# Mutating a minibinder against a staphylococcal metalloregulator

The starting design was a 76-residue minibinder that laid two helices against a Staphylococcus metalloregulator.

Target sequence: MLTEEKEDYLKAILTHDGDRSFVSNKTLSQYLNIKPPSVSEMVSRLEKSGYVTTKPYKGVQLSEQGLTYTLDIIKKAPITRIIFN

Starting binder: MSEELRKDFNDLKEDTEEAIEKLREKDEEYEEENKFTAKETLNDLKYFIKDAKEEGDEEIADEAQMYYDQLYEALA

Co-folded model of the target and the binder:
């Protein structure tokens, strides 16, 4: 089980199509409102743990494990809150 | 030049120009963050130049080297 912060990163990556393309660290920094050094460090931790893969200048992408985990945590989230406005 | 390589280079150019601008501001509060971003951009340019050369696109590699040199000077 990952921390809430790590889960937020994985969800952010998926939100930006990180299941089929690379998401830049700049995009994550802007979306999460987290400073670039912190983003880079967390992405490295996620890669070391096998939840993402990275490529220079292209960014980060969900691994198969990362995608499976992210979809599972989204499926368990309360949905009625999103529908109601 | 491949469509993907061109798109990546356009992003790197923007990142490089922004990094140089931030370094020129000499904002004491953001100095460490700006230096970190500049160093990451230099590393990205290094790998981009390598990939461009491997694809035989010497013109884009030469242009990327100019961006690298400009950012390197700004960081020094």
């Amino acid at each position: 089980m990952l921390t809430e912060e790590k889960e937020d990163y994985l969800k952010a990556i998926l939100t930006h199509d990180g299941d089929r393309s690379f998401v830049s660290n700049k995009t994550l920094s802007q979306y999460l409102n987290i400073k670039p050094p912190s983003v880079s460090e967390m992405v490295s931790r996620l890669e070391k743990s096998g939840y993402v893969t990275t490529k220079p200048y292209k960014g980060v992408q969900l691994s198969e494990q990362g995608l499976t985990y992210t979809l599972d945590i989204i499926k368990k989230a309360p949905i009625t809150r999103i529908i109601f406005n | 030049m491949s469509e993907e390589l061109r798109k990546d280079f356009n992003d790197l150019k923007e990142d490089t120009e922004e990094a140089i601008e931030k370094l020129r501001e000499k904002d004491e509060e953001y100095e460490e963050e700006n230096k970190f971003t500049a160093k990451e951009t230099l590393n990205d340019l290094k790998y981009f130049i390598k990939d461009a050369k491997e694809e035989g696109d010497e013109e884009i590699a030469d242009e990327a080297q100019m961006y690298y040199d400009q950012l390197y000077e700004a960081l020094a």

On binder helix 1, E4 and D8 formed salt bridges with target K58, while D15 and E18 paired with target K26. Target Y57, on a loop, was surrounded by binder D8 and L12 and, from helix 2, D44, Y47, F48 and D51. Further along the interface, binder E33, F36 and E40 met a target helix carrying P36, P37 and S40.

All structures and mutation effects here were inferred by computation, not measured. Each variant was built on the incumbent, the best design so far, and compared with it. Mutations always refer to the binder.

## Variant 1

D15→P, E40→P, Y47→V and D51→E were together expected to hurt badly, and the model could no longer place the binder reliably. The original residues had engaged target K26, S40, P56 and Y57. Proline lacks the backbone NH that a helix needs, so putting one in each interface helix was the likeliest problem, though no mutation was isolated.

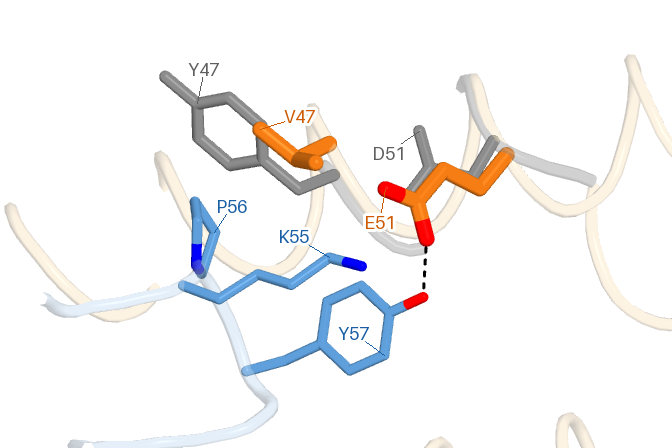
Y47→V and D51→E near target K55, P56 and Y57, with old side chains gray, new ones orange and target residues blue. These views use one predicted model apiece and draw its polar contacts as dashes; the text follows the consensus of the predictions, so the two can differ.

## Variant 2

With D8→Y, D15→N, E33→M and E40→F, the modelled interface deteriorated sharply, leaving no trustworthy binding mode. Four acids disappeared at once, including salt-bridge partners for target K58 and K26 and the hydrogen-bond partner for target S40. Neutral replacements plausibly suited this lysine-bearing surface poorly.

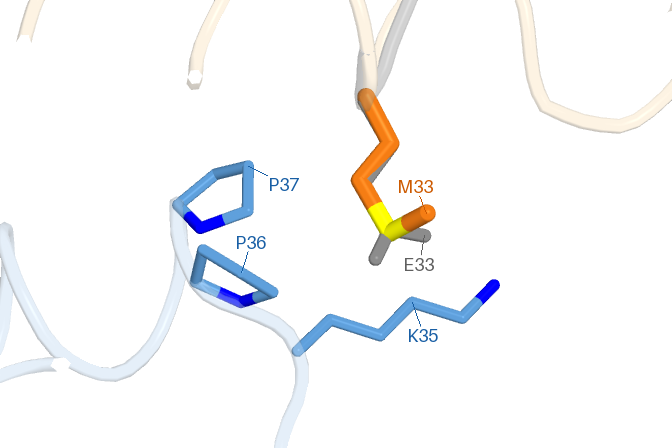
E33→M, laid onto the earlier pose, near target K35, P36 and P37.

## Variant 3

E25→A was expected to make no real difference, so it was not kept. Neither glutamate nor alanine at this helix 1 position made lasting contact with the target.

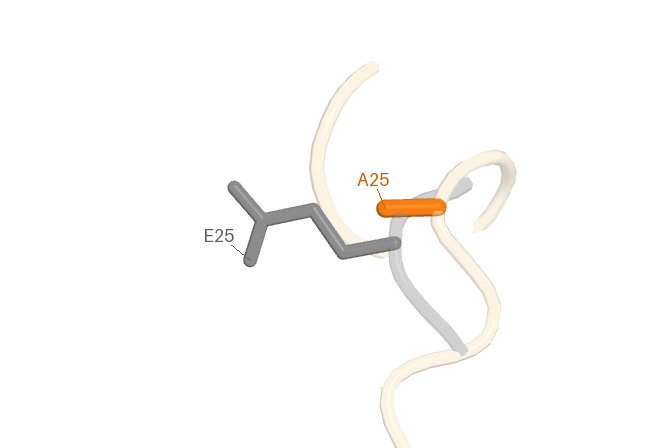
E25→A, with no target residue close enough to draw.

## Variant 4

Combining K7→R, D11→N, R24→E and A76→Q gave what was expected to be a stronger binder, and it became the incumbent. None of these positions, three in helix 1 and one at the C-terminus, consistently touched the target before or after. The contacts therefore did not explain the gain.

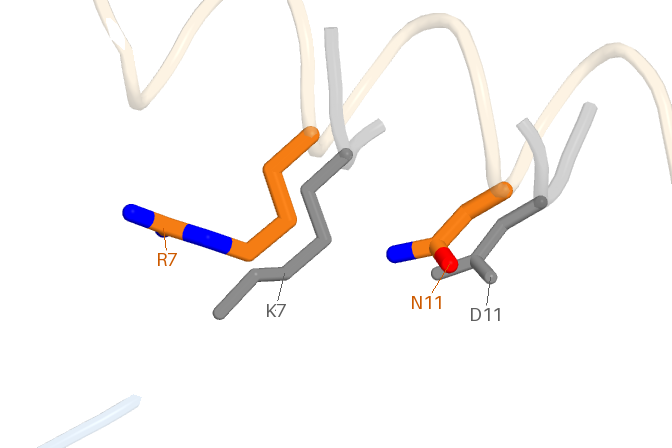
K7→R and D11→N, with no target residue within drawing range.

## Variant 5

D8→E was expected to hurt. Aspartate had rested against target Y57 while forming a salt bridge with target K58. Glutamate still touched both, but the salt bridge was gone. Its extra methylene probably carried the carboxylate out of position, so keeping the charge was not enough.

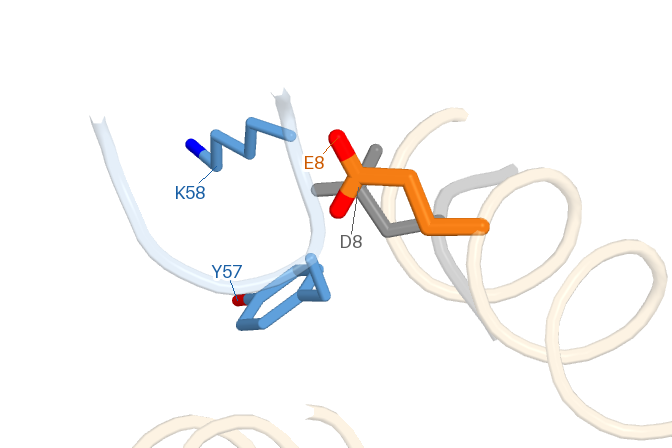
D8→E beside target Y57 and K58.

## Variant 6

E4→S, D8→P, L12→P and F48→Y produced what was expected to be a far weaker binder, with no dependable placement on the target. Both acids that had held target K58 were removed, and two prolines entered helix 1 where it had met target Y57. Either could account for the loss, obscuring any effect of the added hydroxyl at position 48.

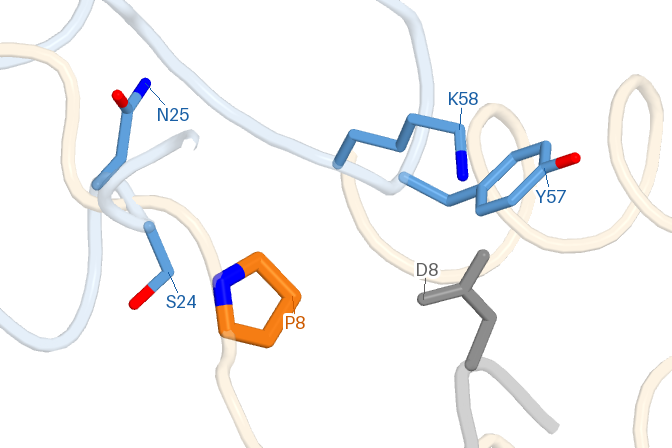
D8→P, laid onto the earlier pose, near target S24, N25, Y57 and K58.

## Variant 7

The modelled interface deteriorated greatly under R6→K, F9→L, F36→E and E40→T. Positions 6 and 9 had no regular target contact in either form. Binder F36 had covered target P36, P37 and S40, and binder E40 had hydrogen-bonded to that serine. Their replacements did neither, and binder E33 lost target P36 too, suggesting that this end of helix 2 had come loose.

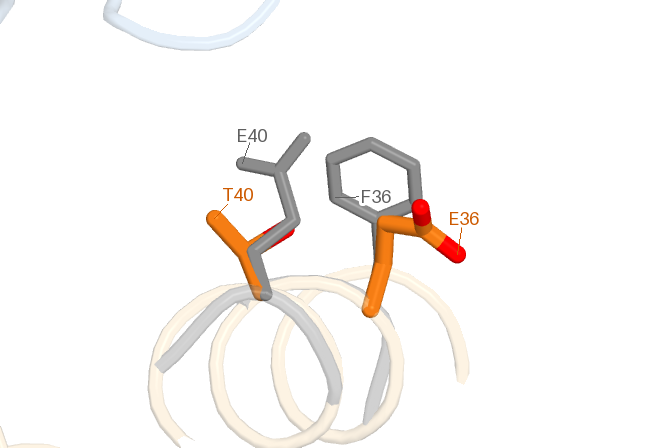
F36→E and E40→T, with the old binder laid onto the new pose and no target residue near enough to draw.

## Variant 8

E14→S left the modelled interface essentially unchanged, and the incumbent stayed. Although next to the salt-bridging D15 in helix 1, position 14 did not engage the target with either side chain.

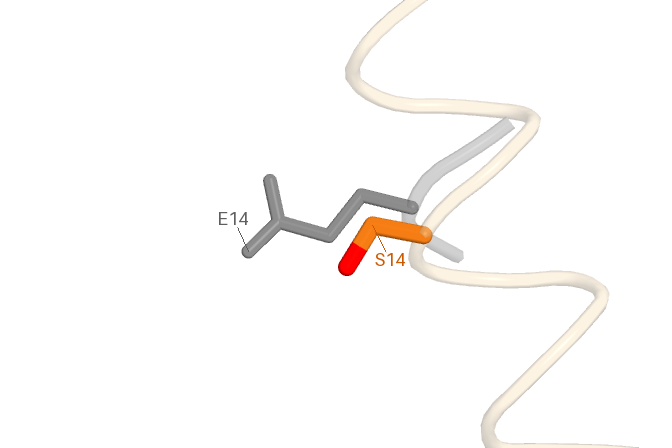
E14→S, with no target residue close enough to show.

## Variant 9

T37→V was expected to help, and it was carried forward. Threonine on helix 2 had only grazed target P36, whereas valine packed against it. The two side chains have nearly the same shape, but valine has a methyl in place of the hydroxyl. That probably made a better match for proline's nonpolar ring.

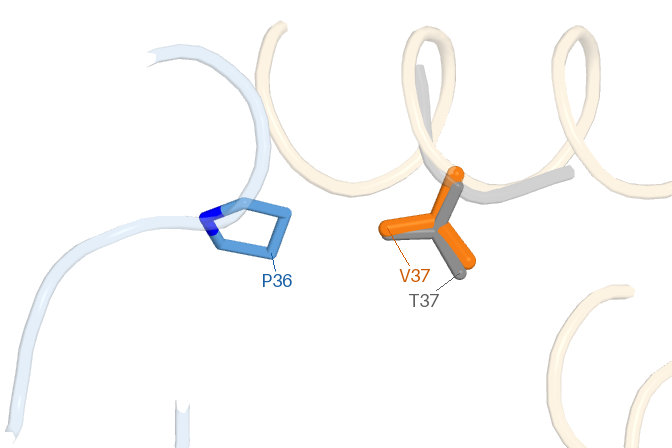
T37→V next to target P36.

## Variant 10

F36→S was expected to weaken binding. Phenylalanine had spanned target P36, P37 and S40, but serine reached only P37. Binder E33 picked up a contact with that same proline, evidently too little to compensate. Aromatic rings stack well on prolines, and a small polar side chain probably left this patch poorly covered.

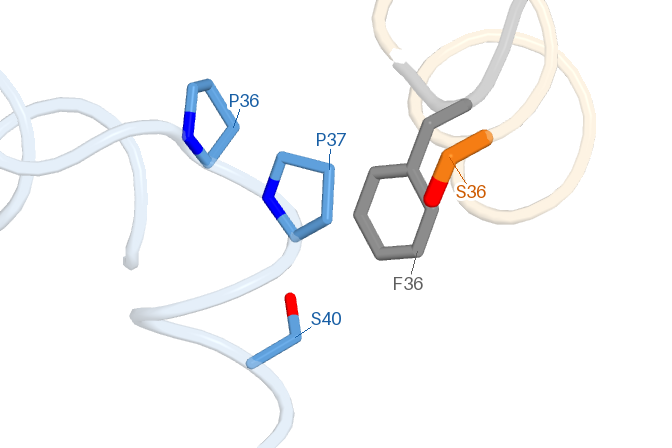
F36→S facing target P36, P37 and S40.

## Variant 11

N43→S was expected to neither help nor hurt, and was set aside. Despite lying between interface residues on helix 2, neither asparagine nor serine held a contact with the target.

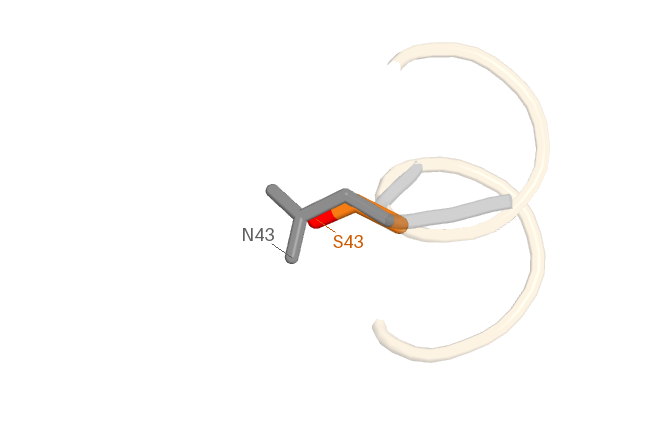
N43→S, with no target residue in drawing range.

## Variant 12

E4→D, E33→I, F36→W and F48→L added up to what was expected to be a much weaker binder. The shorter acid at position 4 lost the salt bridge to target K58, and isoleucine touched target K35 instead of P36. Tryptophan and leucine kept their predecessors' partners, but binder L12 slipped off target Y57. With losses at several sites, no single mutation could be blamed.

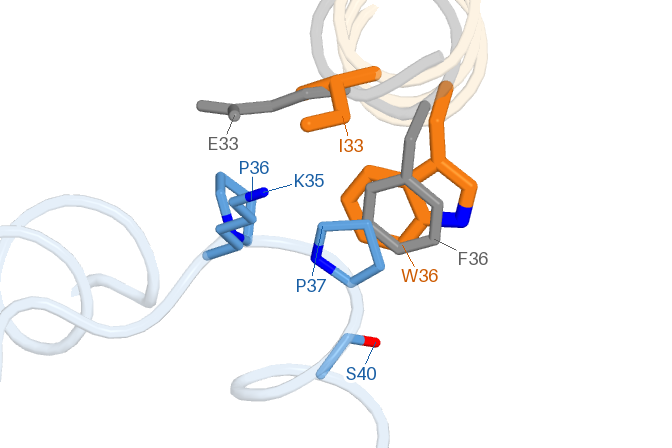
F36→W and E33→I near target K35, P36, P37 and S40.

## Variant 13

With E3→A, the modelled interface was about as good as before, and the mutation was not retained. Unlike its neighbor E4, this helix 1 glutamate had no steady partner on the target, and alanine found none.

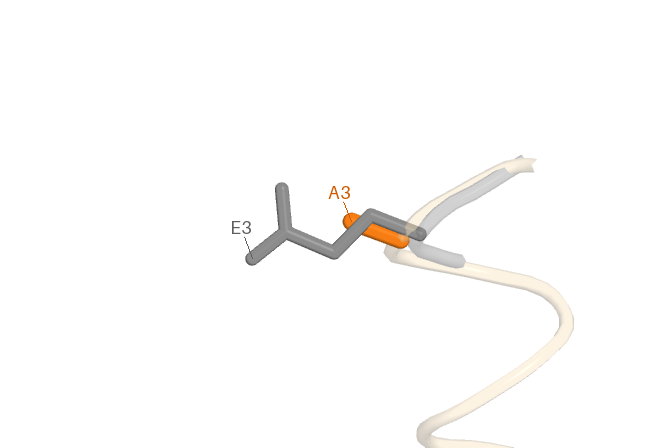
E3→A, with no target residue near enough to show.

## Variant 14

The modelled interface improved with M1→S, E25→A, Y30→K and D57→E, making this the new incumbent. Position 25 lay in helix 1 and the others in binder loops, all without persistent target contacts before or after. E25→A had been neutral alone on an earlier incumbent, hinting that the other mutations or the combination mattered. The contacts offered no mechanism.

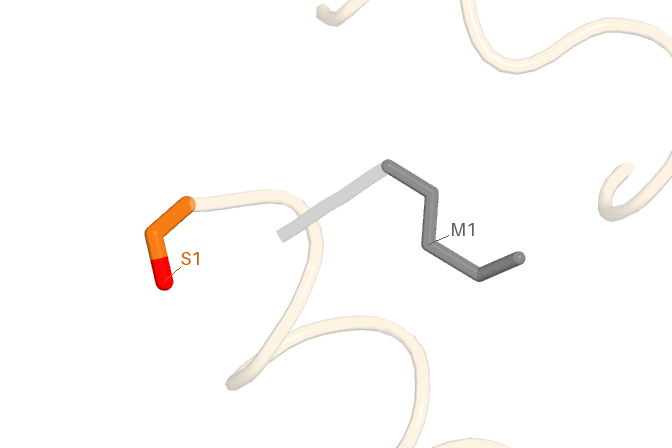
M1→S, with the old binder laid onto the new pose and no target residue close enough to draw.

## Variant 15

E14→D, D15→N, F36→M and V37→A were expected to hurt severely. Position 14 remained out of contact, while neutral N15 merely brushed target K26, where aspartate had formed a salt bridge. Methionine and alanine lost their hold on the target's proline patch, as did binder E33. The variant had thus given up both a charge pair and nonpolar packing.

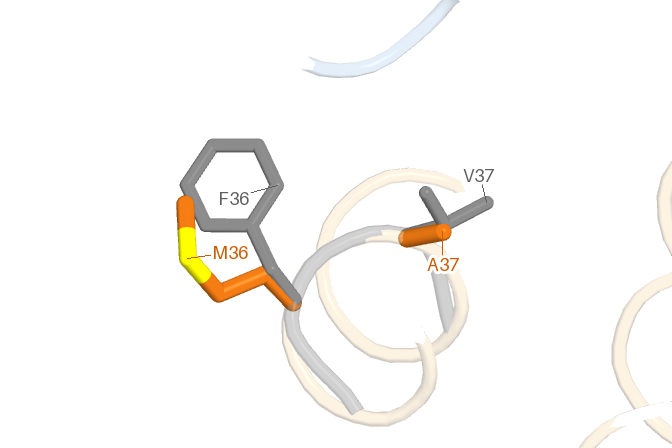
F36→M and V37→A, with the old binder laid onto the new pose and no target residue within drawing range.

## Variant 16

K26→G had no appreciable effect on the modelled interface, so the incumbent stood. This was the binder's own K26, in a loop, and neither it nor glycine made sustained contact with the target.

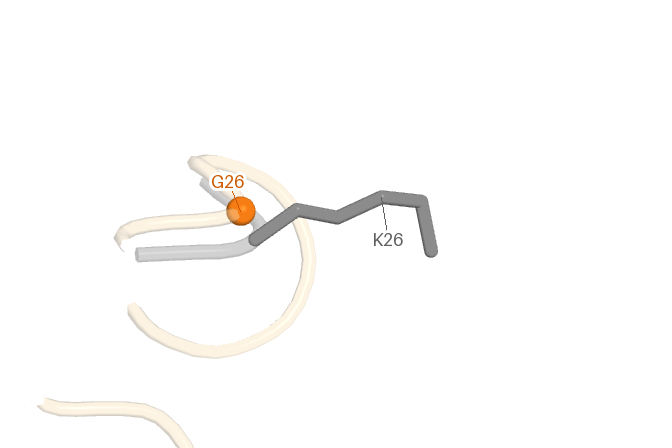
Binder K26→G, with no target residue close enough to draw.

## Variant 17

D44→Y alone was expected to give a far weaker binder. Aspartate on helix 2 had touched target Y57 and hydrogen-bonded to its backbone. Tyrosine packed against target P56 and Y57 but lost that bond. A compact hydrogen-bonding group apparently fitted this loop much better than a bulky ring, despite the added packing partner.

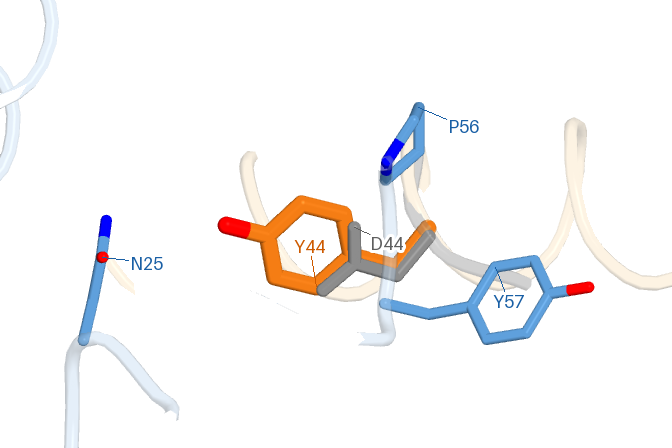
D44→Y near target N25, P56 and Y57.

## Variant 18

E33→M caused the modelled interface to deteriorate steeply. Glutamate had leaned on target P36, and methionine kept that contact while adding target K35, so lost packing was no explanation. A negative charge near that lysine may have been useful, although E33 had shown no salt bridge to it.

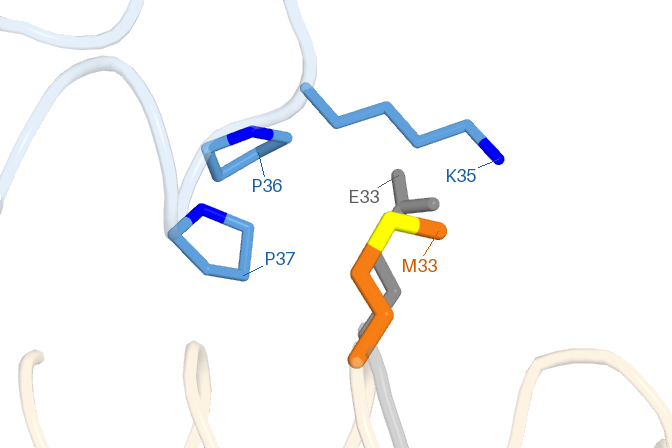
E33→M beside target K35, P36 and P37.

## Variant 19

Together, E33→D, V37→A, E40→Y and D44→N were expected to hurt considerably. Aspartate traded its contact with target P36 for a salt bridge to target K35, and asparagine preserved both interactions with target Y57. Alanine lost target P36, tyrosine hydrogen-bonded to target N25 instead of S40, and binder F36 also let go of that serine. The new polar bonds apparently could not offset the looser grip on the target helix.

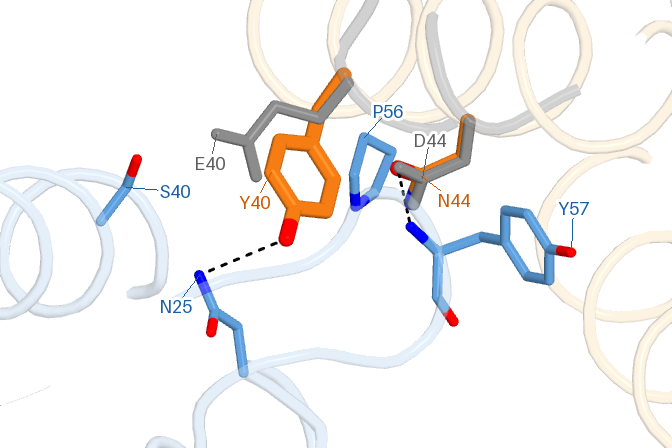
D44→N and E40→Y near target N25, S40, P56 and Y57.

## The best design and what this target wants

Variant 14 was the best overall and was expected to be a far stronger binder than the start.

Final binder: SSEELRRDFNNLKEDTEEAIEKLEAKDEEKEEENKFVAKETLNDLKYFIKDAKEEGEEEIADEAQMYYDQLYEALQ

It carried M1→S, K7→R, D11→N, R24→E, E25→A, Y30→K, T37→V, D57→E and A76→Q. Its confidently predicted interface kept the original contacts and added binder V37 against target P36.

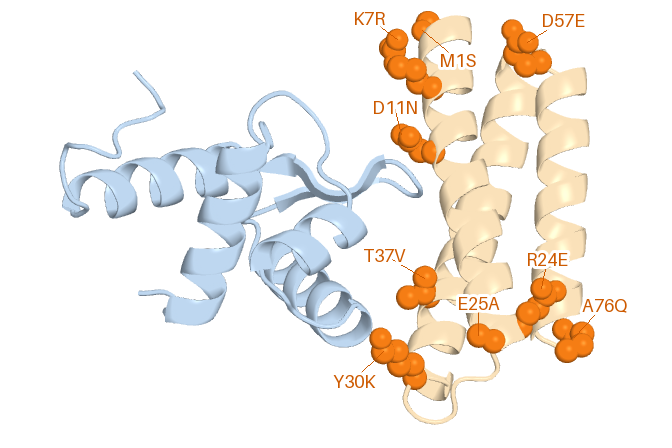
The final complex, with the target pale blue, the binder pale orange and side chains that differ from the start as orange spheres.

The predictions favored acids facing the target's lysines: binder E4 and D8 at K58, and D15 and E18 at K26. Length mattered at position 8, where aspartate beat glutamate. Around target Y57, they favored the compact D44 with its backbone hydrogen bond, alongside packing from L12, Y47 and F48 and a hydrogen bond from D51. At the target's P36, P37 and S40, they favored aromatic F36 and nonpolar V37, flanked by glutamates at binder positions 33 and 40.

Single mutations supported the choices at binder positions 8, 33, 36, 37 and 44, while the others rested on modelled contacts or combined changes. The predictions argued against shrinking F36, putting tyrosine at 44 or methionine at 33, and, less directly, removing several interface acids or placing prolines in the helices.